The binder, a nanobody, covers a largely helical surface of bacterial lactaldehyde reductase, where charged and nonpolar side chains lie next to several loop residues. Binding has not been measured, and all structures and outcomes described here are computed.

Target sequence: MLIAANMAGIAFSNAQVGLVHALAHSVGAKFKVHHGLANSILLPACLRYNADACGEIYLNILSALGVNIERIQPDEAGDVLADKIVEFTKKLSLPQKLRDVGVPEKGLKECSEIALSDGAIIYNPKFVTDSTEILRIYQLAW

Starting nanobody: DVQLQASGGGSVQAGGSLRLSCVASQNLSNLIAMGWYRQVPGSQRERVALIRGGRIKYAGSVEGRFTISRDNAKNSIYLQMNNLKPEDSAVYYCRAIGFPSYWGQGTQVTVSS

Co-folded model of the target and the binder:
Amino acid sequence: MLIAANMAGIAFSNAQVGLVHALAHSVGAKFKVHHGLANSILLPACLRYNADACGEIYLNILSALGVNIERIQPDEAGDVLADKIVEFTKKLSLPQKLRDVGVPEKGLKECSEIALSDGAIIYNPKFVTDSTEILRIYQLAW
Amino acid sequence: DVQLQASGGGSVQAGGSLRLSCVASQNLSNLIAMGWYRQVPGSQRERVALIRGGRIKYAGSVEGRFTISRDNAKNSIYLQMNNLKPEDSAVYYCRAIGFPSYWGQGTQVTVSS
């Protein structure tokens, strides 16, 4: 509970509101997926997408969670953080995939186009200009 | 679950070469990245080589001596290790990064002076 609450809070602070929120809002609006559940499913995939741009931020989060970051490269910190979130949500028996919560594969393309237009996308550390990148994230999480 | 089977380790004298292989049990077409890591007892695993988005990165200590490659048709990645040094001795693990990520079992490399 405490570690998960800390990880979710840190991940949704200033640096992560954009991409995860935009993607979760789109599938929630289109397919009636609970916003918090959509966030938890999409967060690991978004962390991996941002891994090569957000290393210092993700290392700080890992350090704050008590992880020894001595041998963690900045560009792998997002993958390490994603792994820990998946490990935790599996222990809680939470759904891991968008398909598990009623999102059809054919709906992902429309969701990616809607998410690109979401104002929250501008806060993502990587500049996102193409819904194809968003579709790839959805497909990874589907 | 995907299983990653690493092989090709062994003992070699300093200056020698080894080629490590890592075979996946299933097609890994959805991978974001693949790499090799190594671990000396009592330490954390450290990254040796990574392929992410078509880019290859090496640890500074192995750059110029090690080459990572991938054969998608065989669901395999490789690590060619040349000019081996005693400090390269470790258990080597392959990693497939996706959603979820997977680790191989590891293969021992021992380099004698």

Numbering is sequential along each chain, not by an antibody scheme. Each mutant is compared with the parent sequence, the best design at that point.

## Mutant 1: F99Y

Here F99Y, in the binder's CDR3 loop, is examined, and predicted binding is diminished. Neither design adopts a reliable pose, so contacts cannot explain the cost of the added hydroxyl.

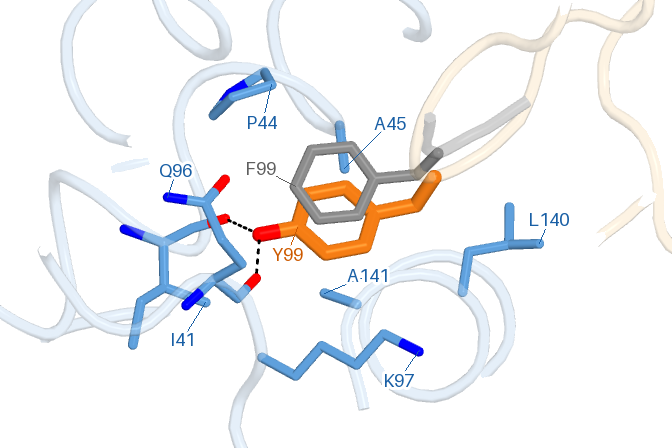
F99Y near target Ile41, Pro44 and Leu140, with the old side chain gray, the new one orange and target residues blue. Throughout, dashed lines are the polar contacts of just the one model drawn; a bond that most other predictions lack is treated as absent in the text.

## Mutant 2: I32L and F99Y

Carrying I32L in CDR1 along with F99Y, the modelled complex appears less stable than that of the parent sequence. The binder's placement remains uncertain, leaving no contacts to interpret.

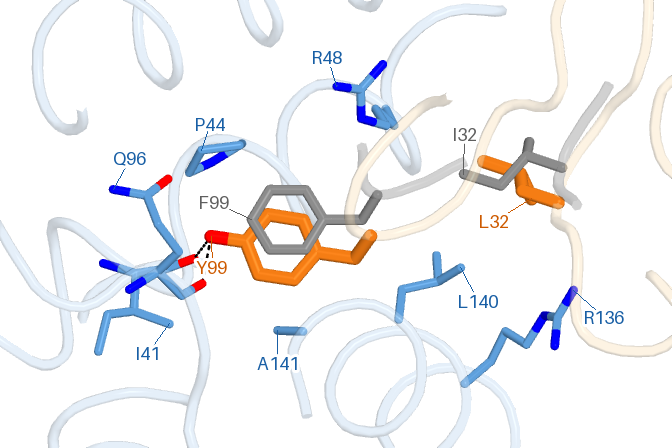
I32L and F99Y with target Ile41, Arg48 and Leu140.

## Mutant 3: G98L

Predicted affinity following G98L in CDR3 increases greatly. A defined pose emerges, although binder Leu98 only grazes target Arg48 and Asp83. Replacing flexible glycine may therefore help mainly by shaping the loop. This mutant becomes the parent sequence.

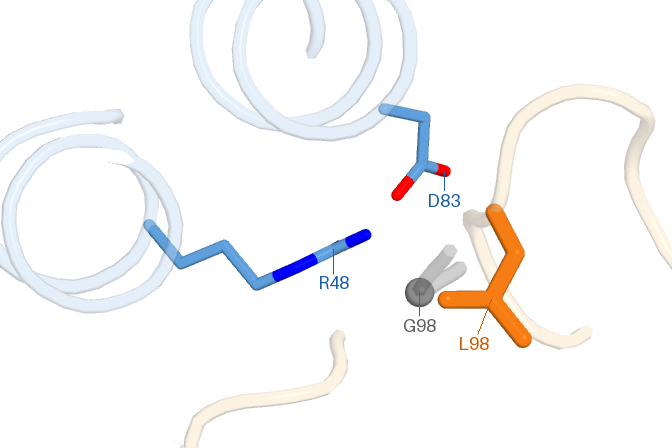
G98L beside target Arg48 and Asp83.

## Mutant 4: F99Y

Examined alongside Leu98, F99Y leaves predicted binding essentially unaffected. Either residue rests against target Asp83 and Lys84 and hydrogen bonds to Asp83 through its backbone. The hydroxyl adds no contact, and the substitution is not kept.

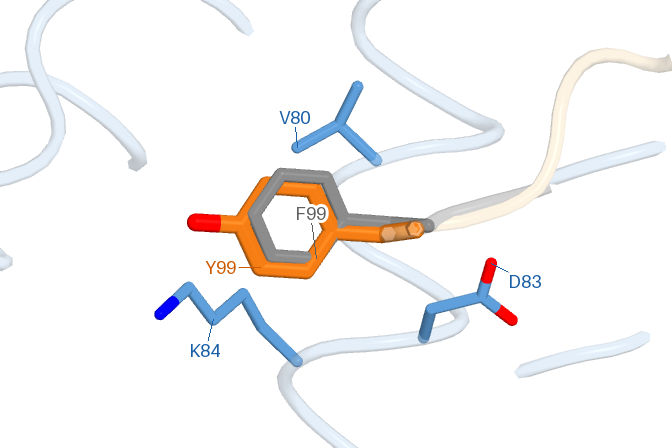
F99Y beside target Val80, Asp83 and Lys84.

## Mutant 5: K57Y and F99Y

With K57Y in CDR2 and F99Y, the modelled complex appears far less stable. Binder Lys57 forms a salt bridge with target Asp75 in the parent sequence, whereas the mutant has no dependable pose. Since F99Y alone is neutral, the bulky ring at position 57 is the likelier cause, alone or in combination.

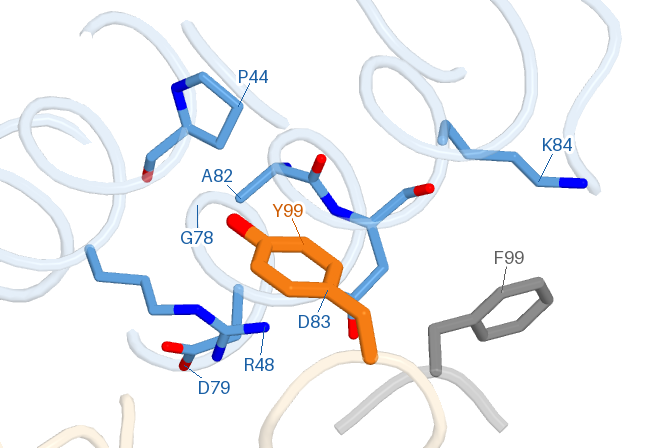
F99Y among target Arg48, Asp79, Asp83 and Lys84.

## Mutant 6: S29T and R52D

Computed affinity following S29T in CDR1 and R52D in CDR2 decreases. Binder Arg52 pairs with target Asp79 and hydrogen bonds to the Asp75 backbone, while Asp52 pairs with target Arg48 in a shifted pose. Binder position 29 also loses its slight contact with target Leu140. Charge reversal near an acidic patch is a plausible cause, but neither substitution is isolated.

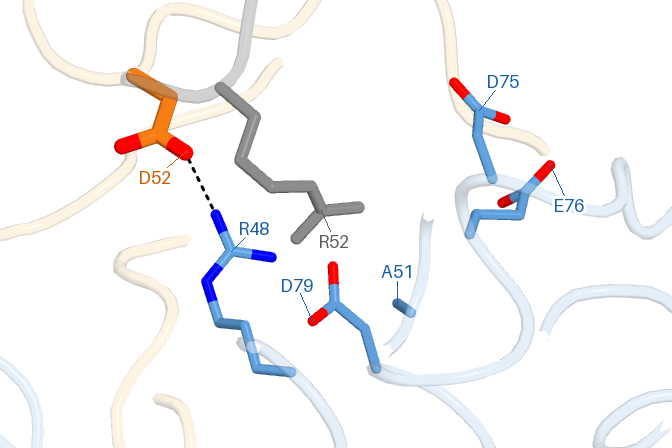
R52D with target Arg48, Asp75 and Asp79.

## Mutant 7: L98Y

Here L98Y is examined, and predicted binding is sharply diminished. The leucine's light contacts with target Arg48 and Asp83 give way to an uncertain pose, suggesting that a large aromatic ring does not fit this loop arrangement.

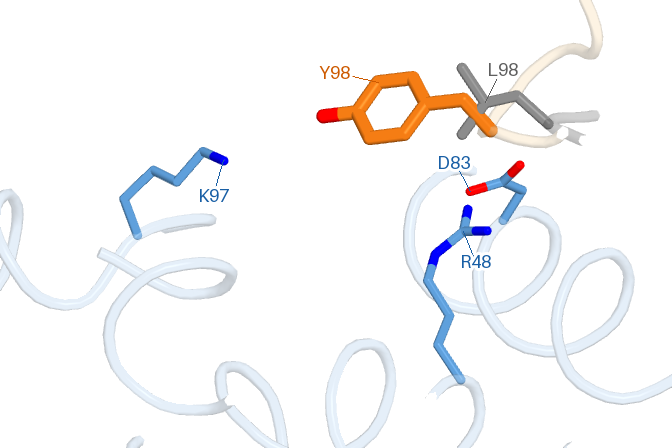
L98Y near target Arg48, Asp83 and Lys97.

## Mutant 8: K57I and L98G

Carrying K57I and L98G, the modelled complex appears much less stable. The defined pose disappears, along with the salt bridge to target Asp75. Restoring the starting glycine could alone account for this, so the effect of binder Ile57 is unresolved.

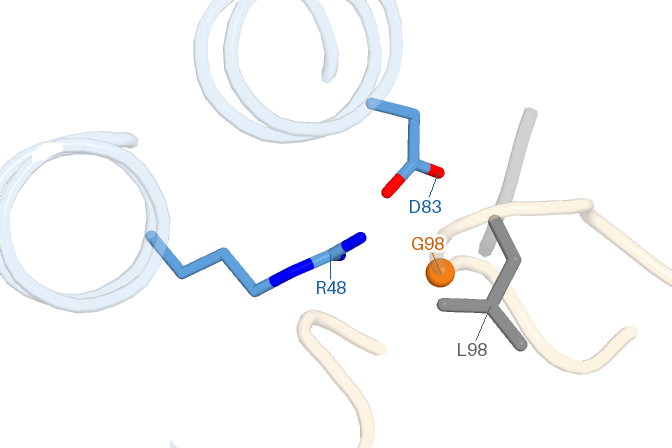
L98G beside target Arg48 and Asp83.

## Mutant 9: P100A

Predicted affinity following P100A in CDR3 is maintained. Binder Pro100 has no consistent partner, while Ala100 brushes target Arg48, Asp83 and Val86. The pose shifts, with apparently balanced changes: binder Gln44 and Glu46 engage target Asn68 and Arg71, but binder Leu31 leaves target Ile137 and Leu140. The parent sequence stands.

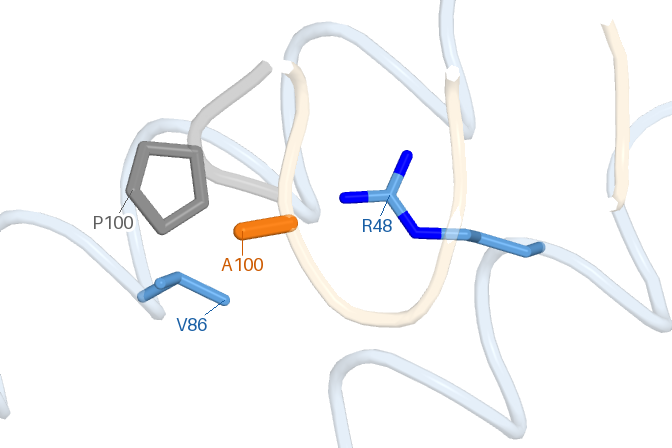
P100A near target Arg48 and Val86.

## Mutant 10: F99Y and P100A

When F99Y and P100A are examined together, predicted binding is greatly enhanced. In a shifted pose, binder residue 99 moves from target Asp83 and Lys84 into a nonpolar pocket formed by Ile41, Pro44, Ala45, Val86, Leu140 and Ala141. The tyrosine hydrogen bonds to the backbone of target Ile41, and its own backbone bonds to target Arg48. Binder Ala100 makes only glancing contacts.

Neither substitution helps alone. Removing the rigid proline probably lets the loop reach a site that both shelters the ring and satisfies its hydroxyl. Both substitutions are carried forward.

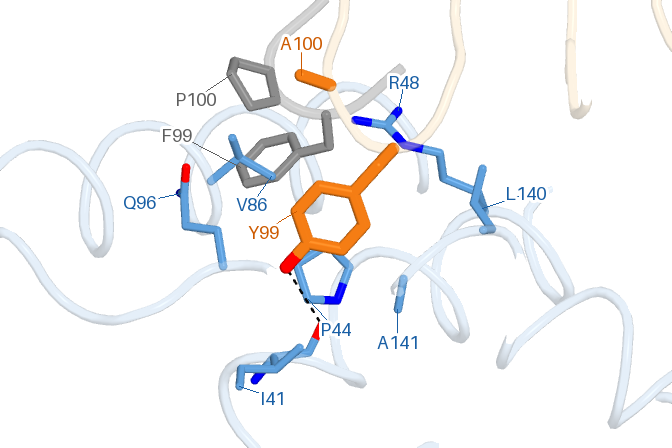
F99Y and P100A with target Ile41, Pro44, Arg48, Val86 and Leu140.

## Mutant 11: R52Y

Carrying R52Y, the modelled complex appears far less stable than that of the new parent sequence. Binder Arg52 forms a salt bridge with target Asp79 and hydrogen bonds to the backbone of target Arg48. Tyrosine cannot supply that charge, which may explain why no reliable pose remains.

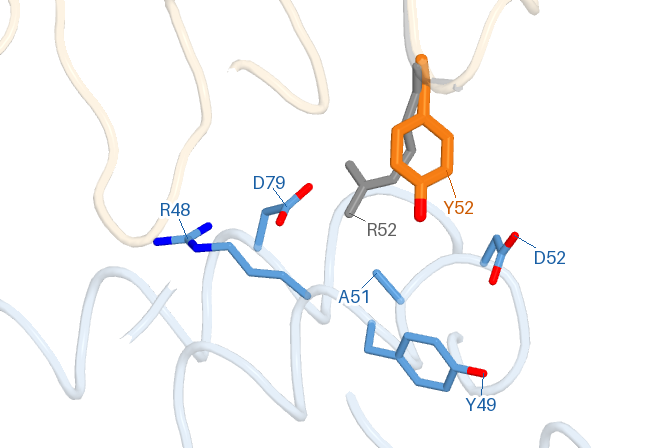
R52Y near target Arg48, Ala51 and Asp79.

## Mutant 12: S101R

Expected affinity following S101R in CDR3 decreases steeply. Binder Ser101 hydrogen bonds to target Asp83. Arginine forms a salt bridge there and lies against target Asp79, but approaches the target's positive Arg48. Meanwhile, binder Arg95 loses its own bridge to Asp83, and binder Tyr99 its packing against target Ile41. The new ion pair thus seems to displace better interactions.

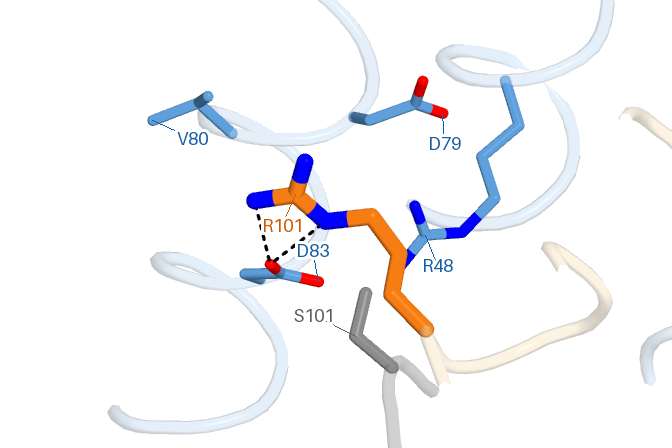
S101R among target Arg48, Asp79 and Asp83.

## Mutant 13: R95E

Here R95E in CDR3 is examined, and predicted binding is severely diminished. Binder Arg95 pairs with target Asp83 despite lying near target Arg48. With glutamate the pose becomes uncertain, plausibly because repulsion from Asp83 outweighs any attraction to Arg48.

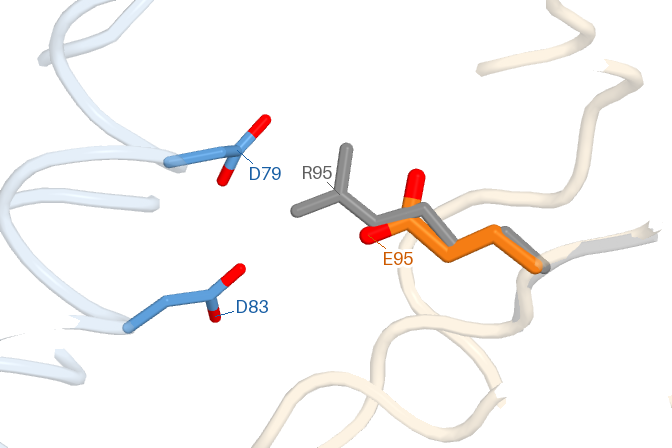
R95E beside target Asp79 and Asp83.

## Mutant 14: R52T and Y99W

With R52T and Y99W, the modelled complex appears much less stable and lacks a trustworthy pose. Threonine cannot form the salt bridge to target Asp79, and tryptophan may be too large for the tyrosine's pocket. Their effects cannot be separated.

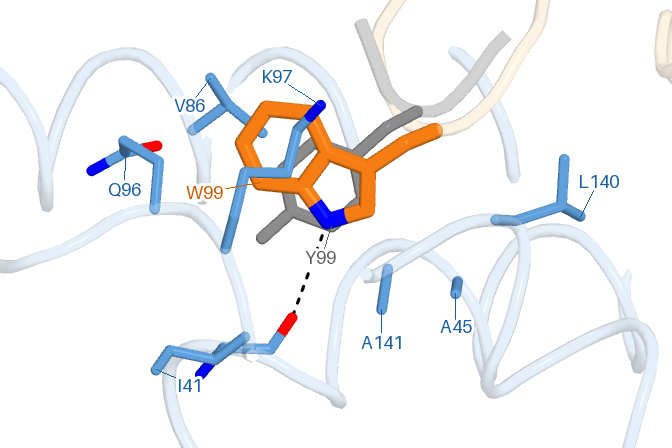
Y99W with target Ile41, Val86 and Leu140.

## Mutant 15: N30L

Computed affinity following N30L in CDR1 is maintained. Leucine lies against target Gln139 and Leu140, which asparagine only skims. The extra packing brings no evident benefit, and the binder keeps Asn30.

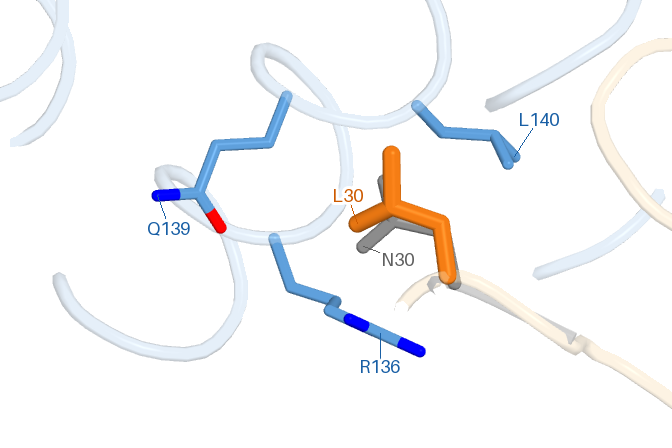
N30L near target Arg136, Gln139 and Leu140.

## Mutant 16: R95Q

Here R95Q is examined, and predicted binding is diminished. Glutamine makes no lasting target contact, giving up both the proximity to target Arg48 and the bridge to Asp83. A new hydrogen bond from binder Tyr37 to target Glu76 apparently fails to compensate. The loss is milder than with glutamate, consistent with a preference for positive charge here.

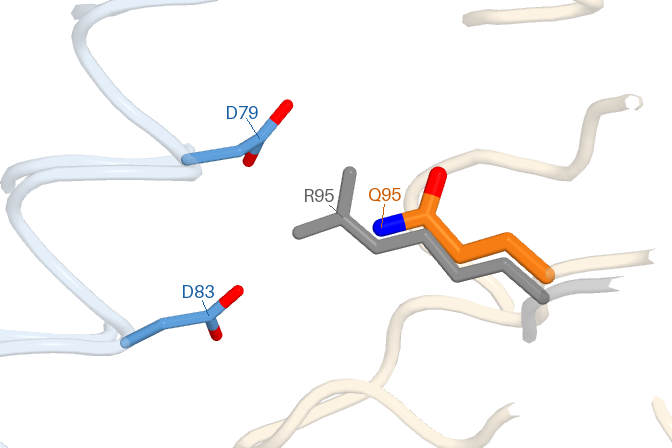
R95Q beside target Asp79 and Asp83.

## Mutant 17: K57P

Carrying K57P, the modelled complex appears more stable. The lysine's salt bridge with target Asp75 becomes a marginal contact, so the contacts do not explain the gain. Proline may hold the CDR2 backbone in a favorable shape. This mutant becomes the parent sequence.

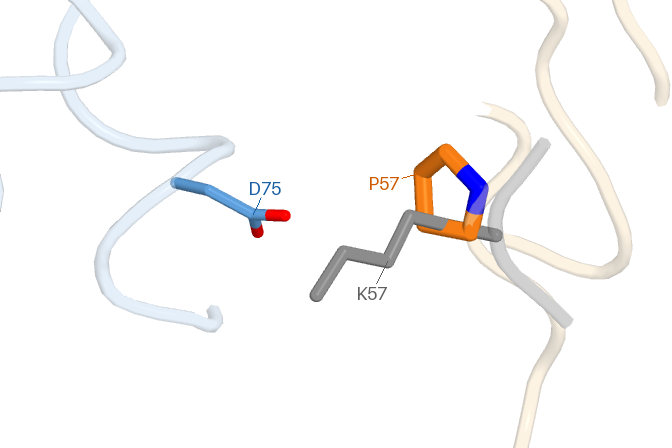
K57P beside target Asp75.

## Mutant 18: R52Q and R55N

Predicted affinity following R52Q and R55N, both in CDR2, decreases greatly, and the pose is no longer defined. Binder Arg55 has no regular target partner, whereas Arg52 holds target Asp79 and the Arg48 backbone. R52Q is therefore the likelier cause, although it is not tested alone.

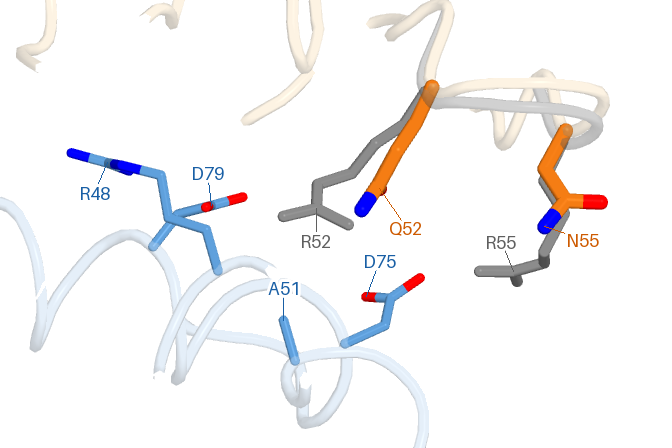
R52Q and R55N with target Arg48, Asp75 and Asp79.

## The resulting design and the target's preferences

The best design is mutant 17, which carries K57P, G98L, F99Y and P100A. It has a confidently modelled interface and is predicted to bind far better than the starting nanobody.

Final sequence: DVQLQASGGGSVQAGGSLRLSCVASQNLSNLIAMGWYRQVPGSQRERVALIRGGRIPYAGSVEGRFTISRDNAKNSIYLQMNNLKPEDSAVYYCRAILYASYWGQGTQVTVSS

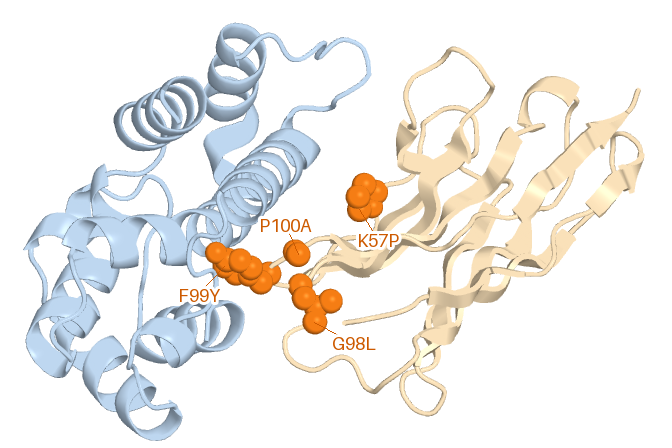
The final complex, with the target pale blue, the binder pale orange and side chains that differ from the start as orange spheres.

The predictions favor a tyrosine at binder position 99 that fills the target pocket around Ile41, Pro44, Val86 and Leu140 and bonds to the Ile41 backbone. Its benefit depends on the surrounding loop, appearing only with alanine in place of proline at position 100. At position 98, leucine is preferred to glycine or tyrosine.

Along the target's acidic helix, the predictions favor binder Arg52 against Asp79, and binder Arg95 with a small, polar Ser101 against Asp83. Proline at binder position 57 is preferred even to a salt-bridging lysine. Binder framework residues Gln44, Glu46 and Arg47 add polar contacts with target Asn68, Arg71 and Asp75, respectively, although no mutant tests them.

The predictions disfavor replacing Arg52 or Arg95, adding a competing arginine at position 101 and, less certainly, placing tyrosine at 57 or tryptophan at 99.